# Designing a Nanobody Against a DUF4031 Protein

The target was a DUF4031 domain-containing protein from Actinomycetes: MTVYVDDMRRRANLTGRPARWSHLMADGPYAHDQLMQAALDLGLRPEWIQHEGTHREHFDVTETVRQCAIAAGIAEPISYPRQTGELLARKRITHLDTQETR

The starting binder was a 125-residue nanobody: QVQLVESGGGSVQAGGSLRLSCAASGTTAKFLQYGWFRQAPGKEREGVAALNALEGRTYYADSVKGRFTVSLDNAKNTVYLQMNSLKPEDTALYYCAAGFVVHYGPLDPANYSYWGQGTQVTVSA

The site comprised two helical stretches of the target, one bearing Q37, L40, D41 and L42, the other T64, V65, C68, A71 and A72, together with loop residues G43 and I74. Numbering is sequential along each chain and follows no antibody scheme.

Every structure and every effect on binding described here came from computation, not experiment. Each design was built from, and compared with, the best so far, called the incumbent. All substitutions were in the binder.

## Design 1: L54N/F100L/V101T

In CDR2, L54 rested against target A71; in CDR3, F100 met target D41, A72 and I74, and V101 met L42. Predicted affinity following L54N/F100L/V101T turned out far lower. No reliable pose emerged. Reducing so much nonpolar surface probably hurt, but no one substitution could be blamed.

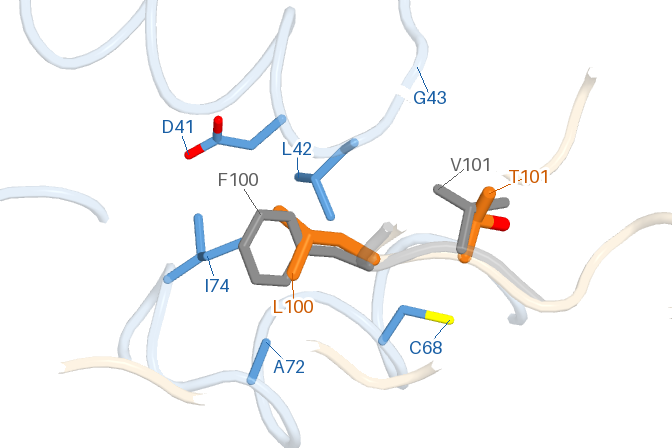
F100L and V101T on the earlier pose, with old side chains gray, new ones orange, and target residues, including D41, L42 and I74, blue. Only one of the repeated predictions is pictured each time, with dashes for its possible hydrogen bonds; only those that persist from model to model count as bonds in the text.

## Design 2: Q33L

Q33, in CDR1, had no consistent contact with the target. Q33L amounted to a large downgrade to predicted binding. The variant could not be placed with confidence, and the contacts did not explain the loss.

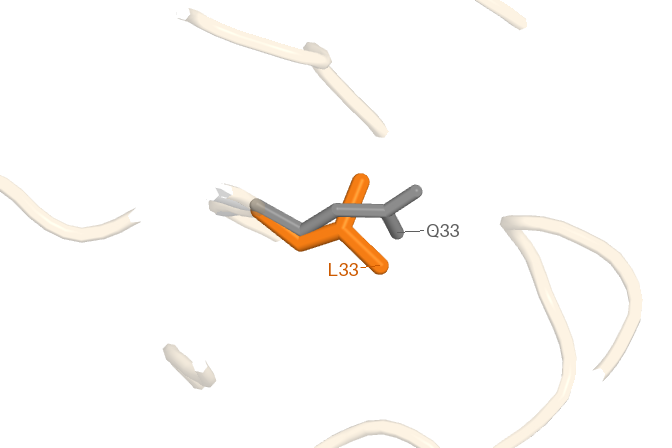
Q33L on the earlier pose, with no target residue close enough to draw.

## Design 3: A29K/F100R

A29 in CDR1 grazed target A72 and I74, residues that F100 also touched, along with D41. A29K/F100R was flagged for a possible large loss of affinity. Its binding geometry was uncertain. Although arginine could in principle pair with target D41, both new positive charges may have been poorly accommodated beside the nonpolar A72 and I74.

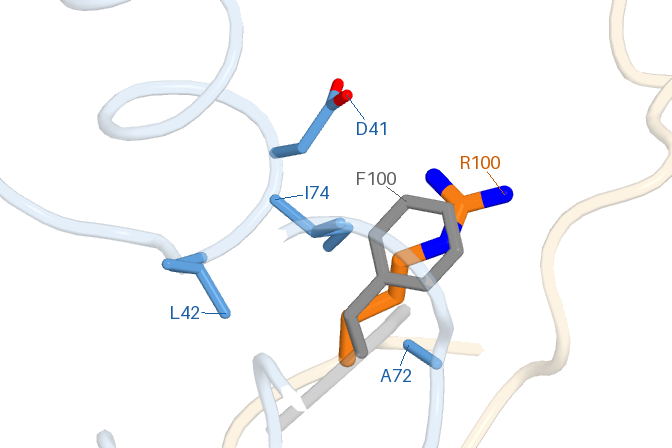
F100R beside target D41, L42, A72 and I74.

## Design 4: L32A/V102I/Y114F

L32 in CDR1 lay against target C68, A71 and A72. In CDR3, V102 brushed target C68, and Y114 hydrogen-bonded to Q37 and D41. L32A/V102I/Y114F likely made the nanobody a much looser binder than the incumbent. No dependable complex was modelled. Shortening the leucine and deleting the tyrosine hydroxyl were both plausible causes.

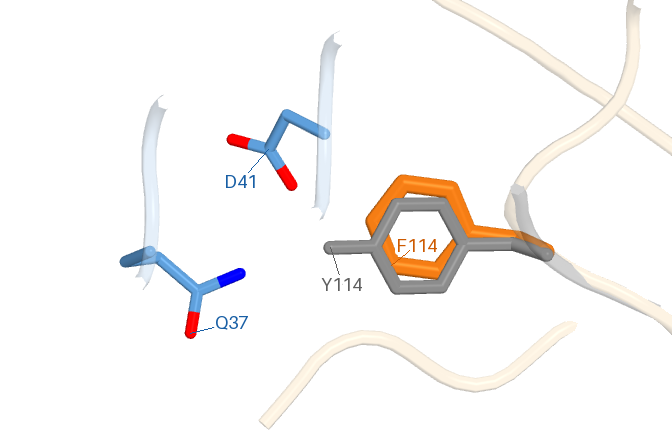
Y114F on the earlier pose, beside target Q37 and D41.

## Design 5: L32Y/H103Q/S113G

L32 covered the target's C68, A71 and A72 patch, while in CDR3, H103 touched target T64 and S113 hydrogen-bonded to the backbone of D41. Computed affinity following L32Y/H103Q/S113G fell sharply. The new contacts could not be established. Tyrosine may have crowded the patch, and glycine had no side chain to offer the target backbone.

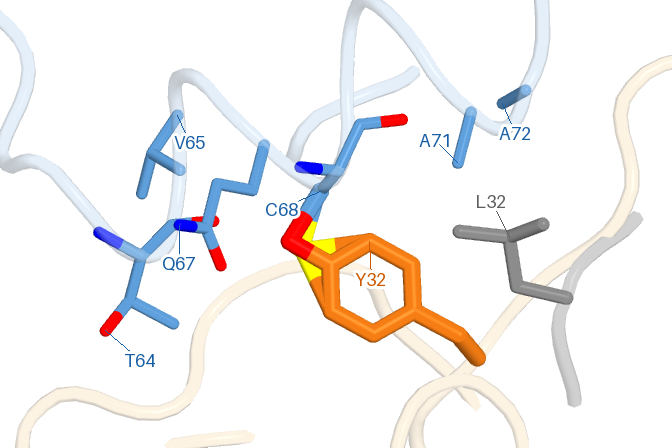
L32Y beside target residues including T64, C68, A71 and A72.

## Design 6: A29W/K30W

A29 lightly touched target A72 and I74. Its CDR1 neighbour K30 leaned on A72 and shared a backbone-to-backbone hydrogen bond with it. A29W/K30W represented a severe downgrade to modelled binding. No convincing pose was found; adjacent bulky rings may have prevented the close approach that the backbone bond required.

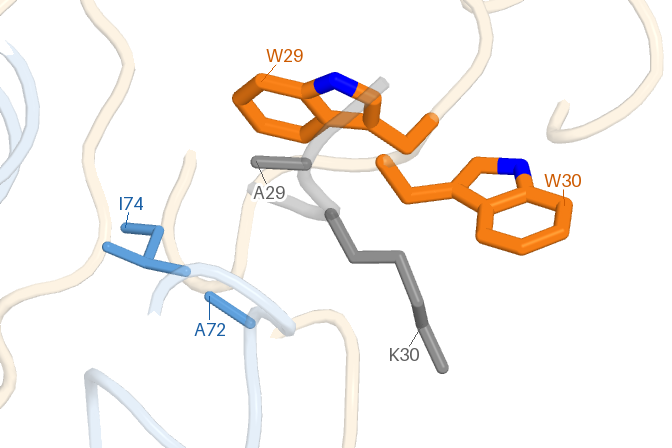
A29W/K30W on the earlier pose, beside target A72 and I74.

## Design 7: A110S/S113N

In CDR3, A110 made no lasting target contact, whereas S113 hydrogen-bonded to the backbone of target D41. A110S/S113N registered a possible affinity gain, and this design replaced the starting sequence as incumbent.

N113 hydrogen-bonded to the backbones of target L40 and D41 and also packed against D41, while S110 remained unengaged. The longer reach of the asparagine amide was a reasonable explanation, although neither substitution was tested alone.

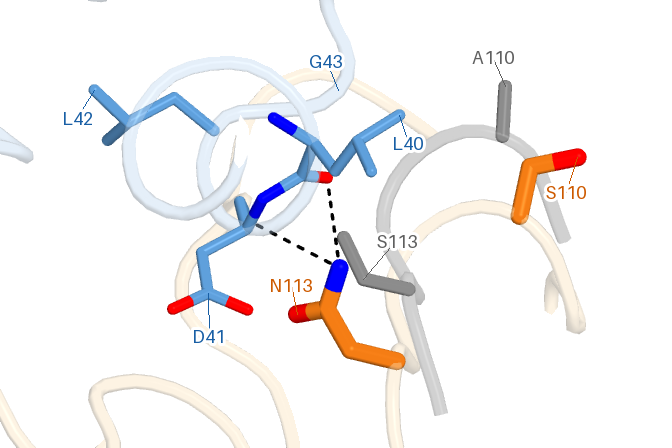
A110S/S113N with target L40, D41, L42 and G43.

## Design 8: F100L/Y114R

F100 lay across target D41, A72 and I74, and Y114 hydrogen-bonded to Q37 and D41. F100L/Y114R was expected to bind far more loosely than the incumbent. Its placement was unresolved. Losing these aromatic side chains probably cost more than any attraction between arginine and target D41 could repay.

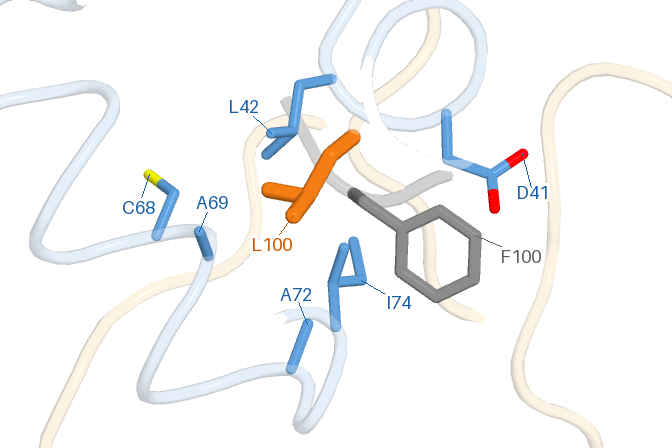
F100L among target residues including D41, L42, A72 and I74.

## Design 9: L32F

L32 sat on the helical surface formed by target C68, A71 and A72. Predicted affinity following L32F turned out much lower. The variant lacked a trustworthy pose. Because phenylalanine is also hydrophobic, this suggested that size and shape mattered here, consistent with the designs containing alanine or tyrosine.

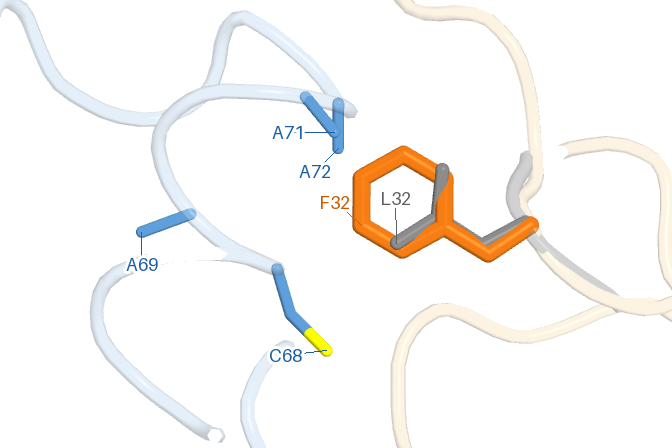
L32F on the earlier pose, beside target C68, A69, A71 and A72.

## Design 10: V101T

V101 packed against target L42. V101T counted as a downgrade to predicted binding. T101 still touched L42, as suited its similar shape, but exchanging a methyl group for a hydroxyl probably made it a poorer partner for leucine.

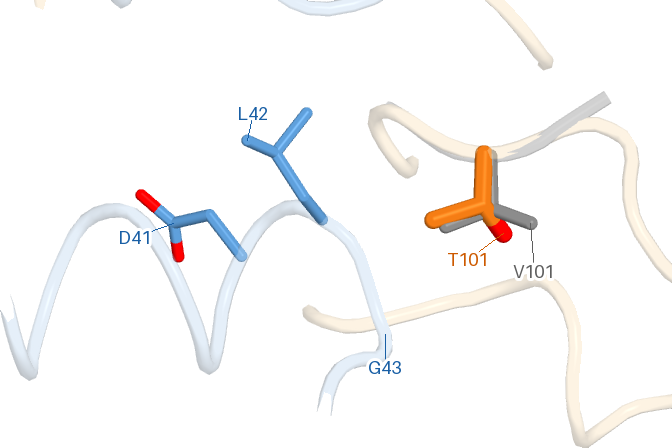
V101T beside target D41, L42 and G43.

## Design 11: K30W

K30 held target A72 through packing and a backbone hydrogen bond. K30W raised a flag for a possible steep drop in affinity. No pose could be assigned confidently. Tryptophan at position 30 thus sufficed for a large loss without A29W, perhaps by disturbing the loop's approach to A72.

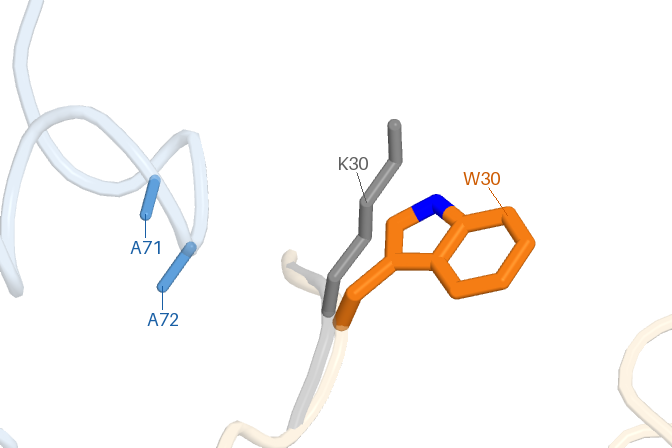
K30W on the earlier pose, beside target A71 and A72.

## Design 12: Y104D

Y104, in CDR3, had no persistent partner on the target. Y104D likely made the nanobody a much tighter binder, and it joined A110S/S113N in the new incumbent. D104 had no steady partner either, so direct contacts did not explain the gain. A change in loop conformation or overall charge may have contributed.

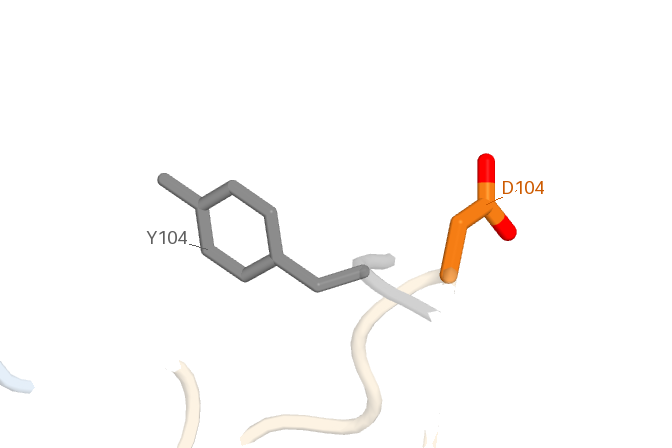
Y104D, with the old binder laid onto the new pose and no target residue near enough to draw.

## Design 13: L32F/Y114H

L32 still met target C68, A71 and A72, and Y114 hydrogen-bonded to D41. Modelled affinity following L32F/Y114H came out far lower. The complex was too uncertain to interpret. L32F had already been damaging alone, so the effect of histidine remained unknown.

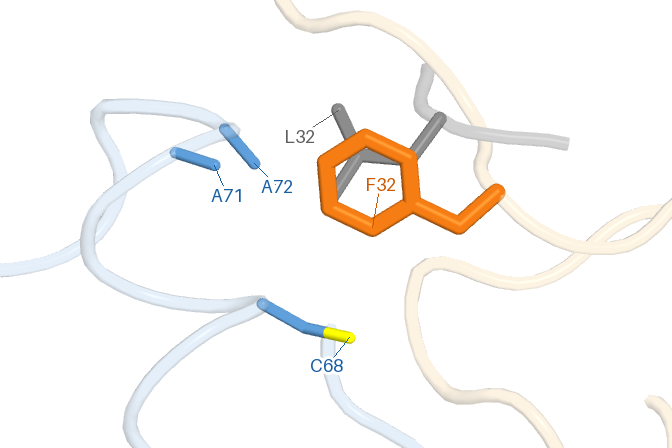
L32F beside target C68, A71 and A72.

## Design 14: Q33L/N111S

Neither Q33 in CDR1 nor N111 in CDR3 consistently touched the target. Q33L/N111S was roughly neutral for predicted binding and was not kept. The new residues likewise made no steady contact. The contrast with Design 2 suggested that the effect of Q33L depended on the surrounding sequence, whether N111S or the substitutions adopted since.

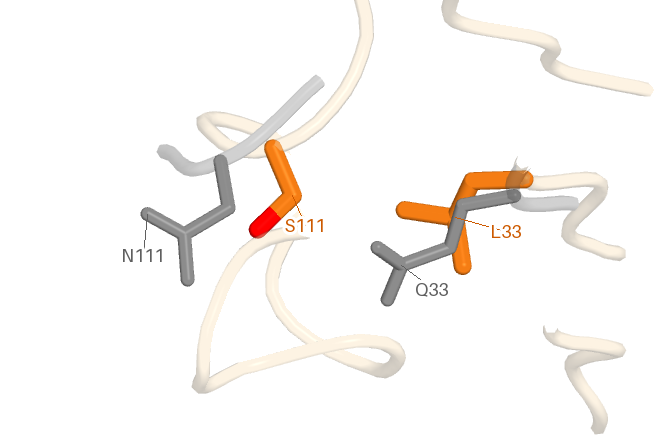
Q33L/N111S, with no target residue within drawing range.

## Design 15: D108S

D108, in CDR3, formed no stable contact with the target. D108S was flagged as possibly leaving affinity unchanged, and the incumbent stood. S108 was similarly unengaged, suggesting that the charge here mattered little.

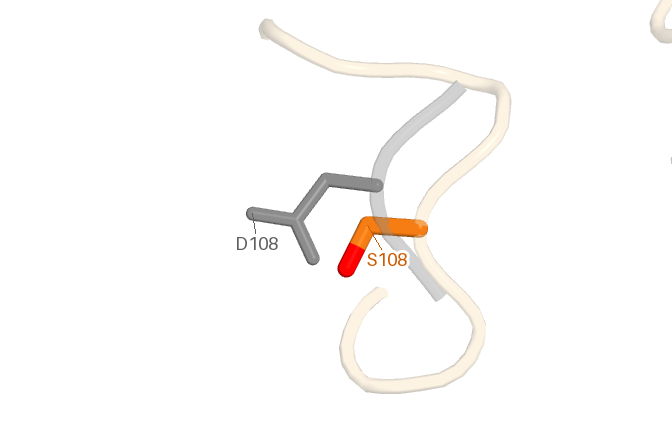
D108S, with no target residue close enough to show.

## Design 16: F31L/G99S/D108S

F31 in CDR1, and G99 and D108 in CDR3, all lacked regular target contacts. F31L/G99S/D108S likely produced a tighter binder than the incumbent, and all three substitutions were carried forward.

None of the new residues engaged the target steadily. Since D108S alone had been about neutral, F31L, G99S or the combination probably helped, perhaps by adjusting the neighbouring binder residues L32 and F100.

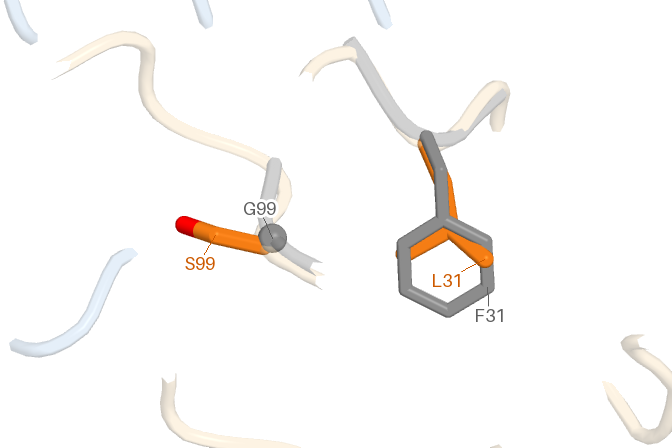
F31L and G99S, with no target residue near enough to appear.

## Design 17: L54M

In the incumbent, L54 of CDR2 only skimmed target A71. Predicted affinity following L54M turned out essentially unchanged, so leucine was retained. The flexible methionine did settle against A71, but that contact apparently added little.

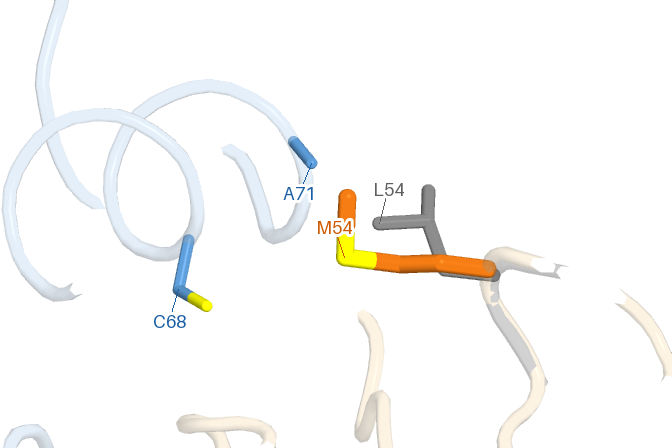
L54M beside target C68 and A71.

## The Resulting Nanobody

Design 16 was best overall, with a confidently modelled interface and far better predicted binding than the start. It carried F31L/G99S/Y104D/D108S/A110S/S113N.

Its sequence was: QVQLVESGGGSVQAGGSLRLSCAASGTTAKLLQYGWFRQAPGKEREGVAALNALEGRTYYADSVKGRFTVSLDNAKNTVYLQMNSLKPEDTALYYCAASFVVHDGPLSPSNYNYWGQGTQVTVSA

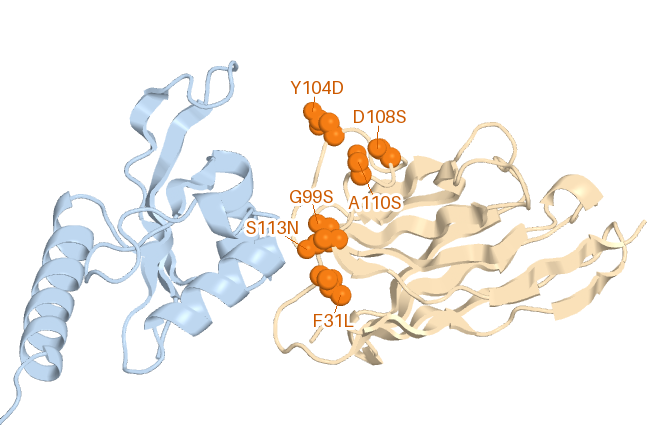
The final complex, with the target pale blue, the binder pale orange, and side chains differing from the start as orange spheres.

## What This Target Wants

The predictions favored a closely fitted, largely nonpolar interface. In CDR1, that meant leucine at 32 against target C68, A71 and A72, a small A29 against I74, and K30 with its backbone bonded to A72. In CDR3, it meant an aromatic F100 against target D41 and I74, V101 against L42 and C68, and V102 against C68. The evidence was firmest at binder positions 30, 32 and 101, each of which was changed alone.

At the polar edge, the predictions favored hydrogen-bonding side chains: N113 for the backbones of target L40 and D41, and Y114 for D41. They also rewarded changes without steady target contacts, most clearly aspartate at binder position 104.

The choices to avoid were tryptophan at 30, an aromatic ring at 32 and a polar threonine at 101. Replacing F100 or Y114 also looked risky: every design that did so lost much predicted affinity, although each carried other substitutions too.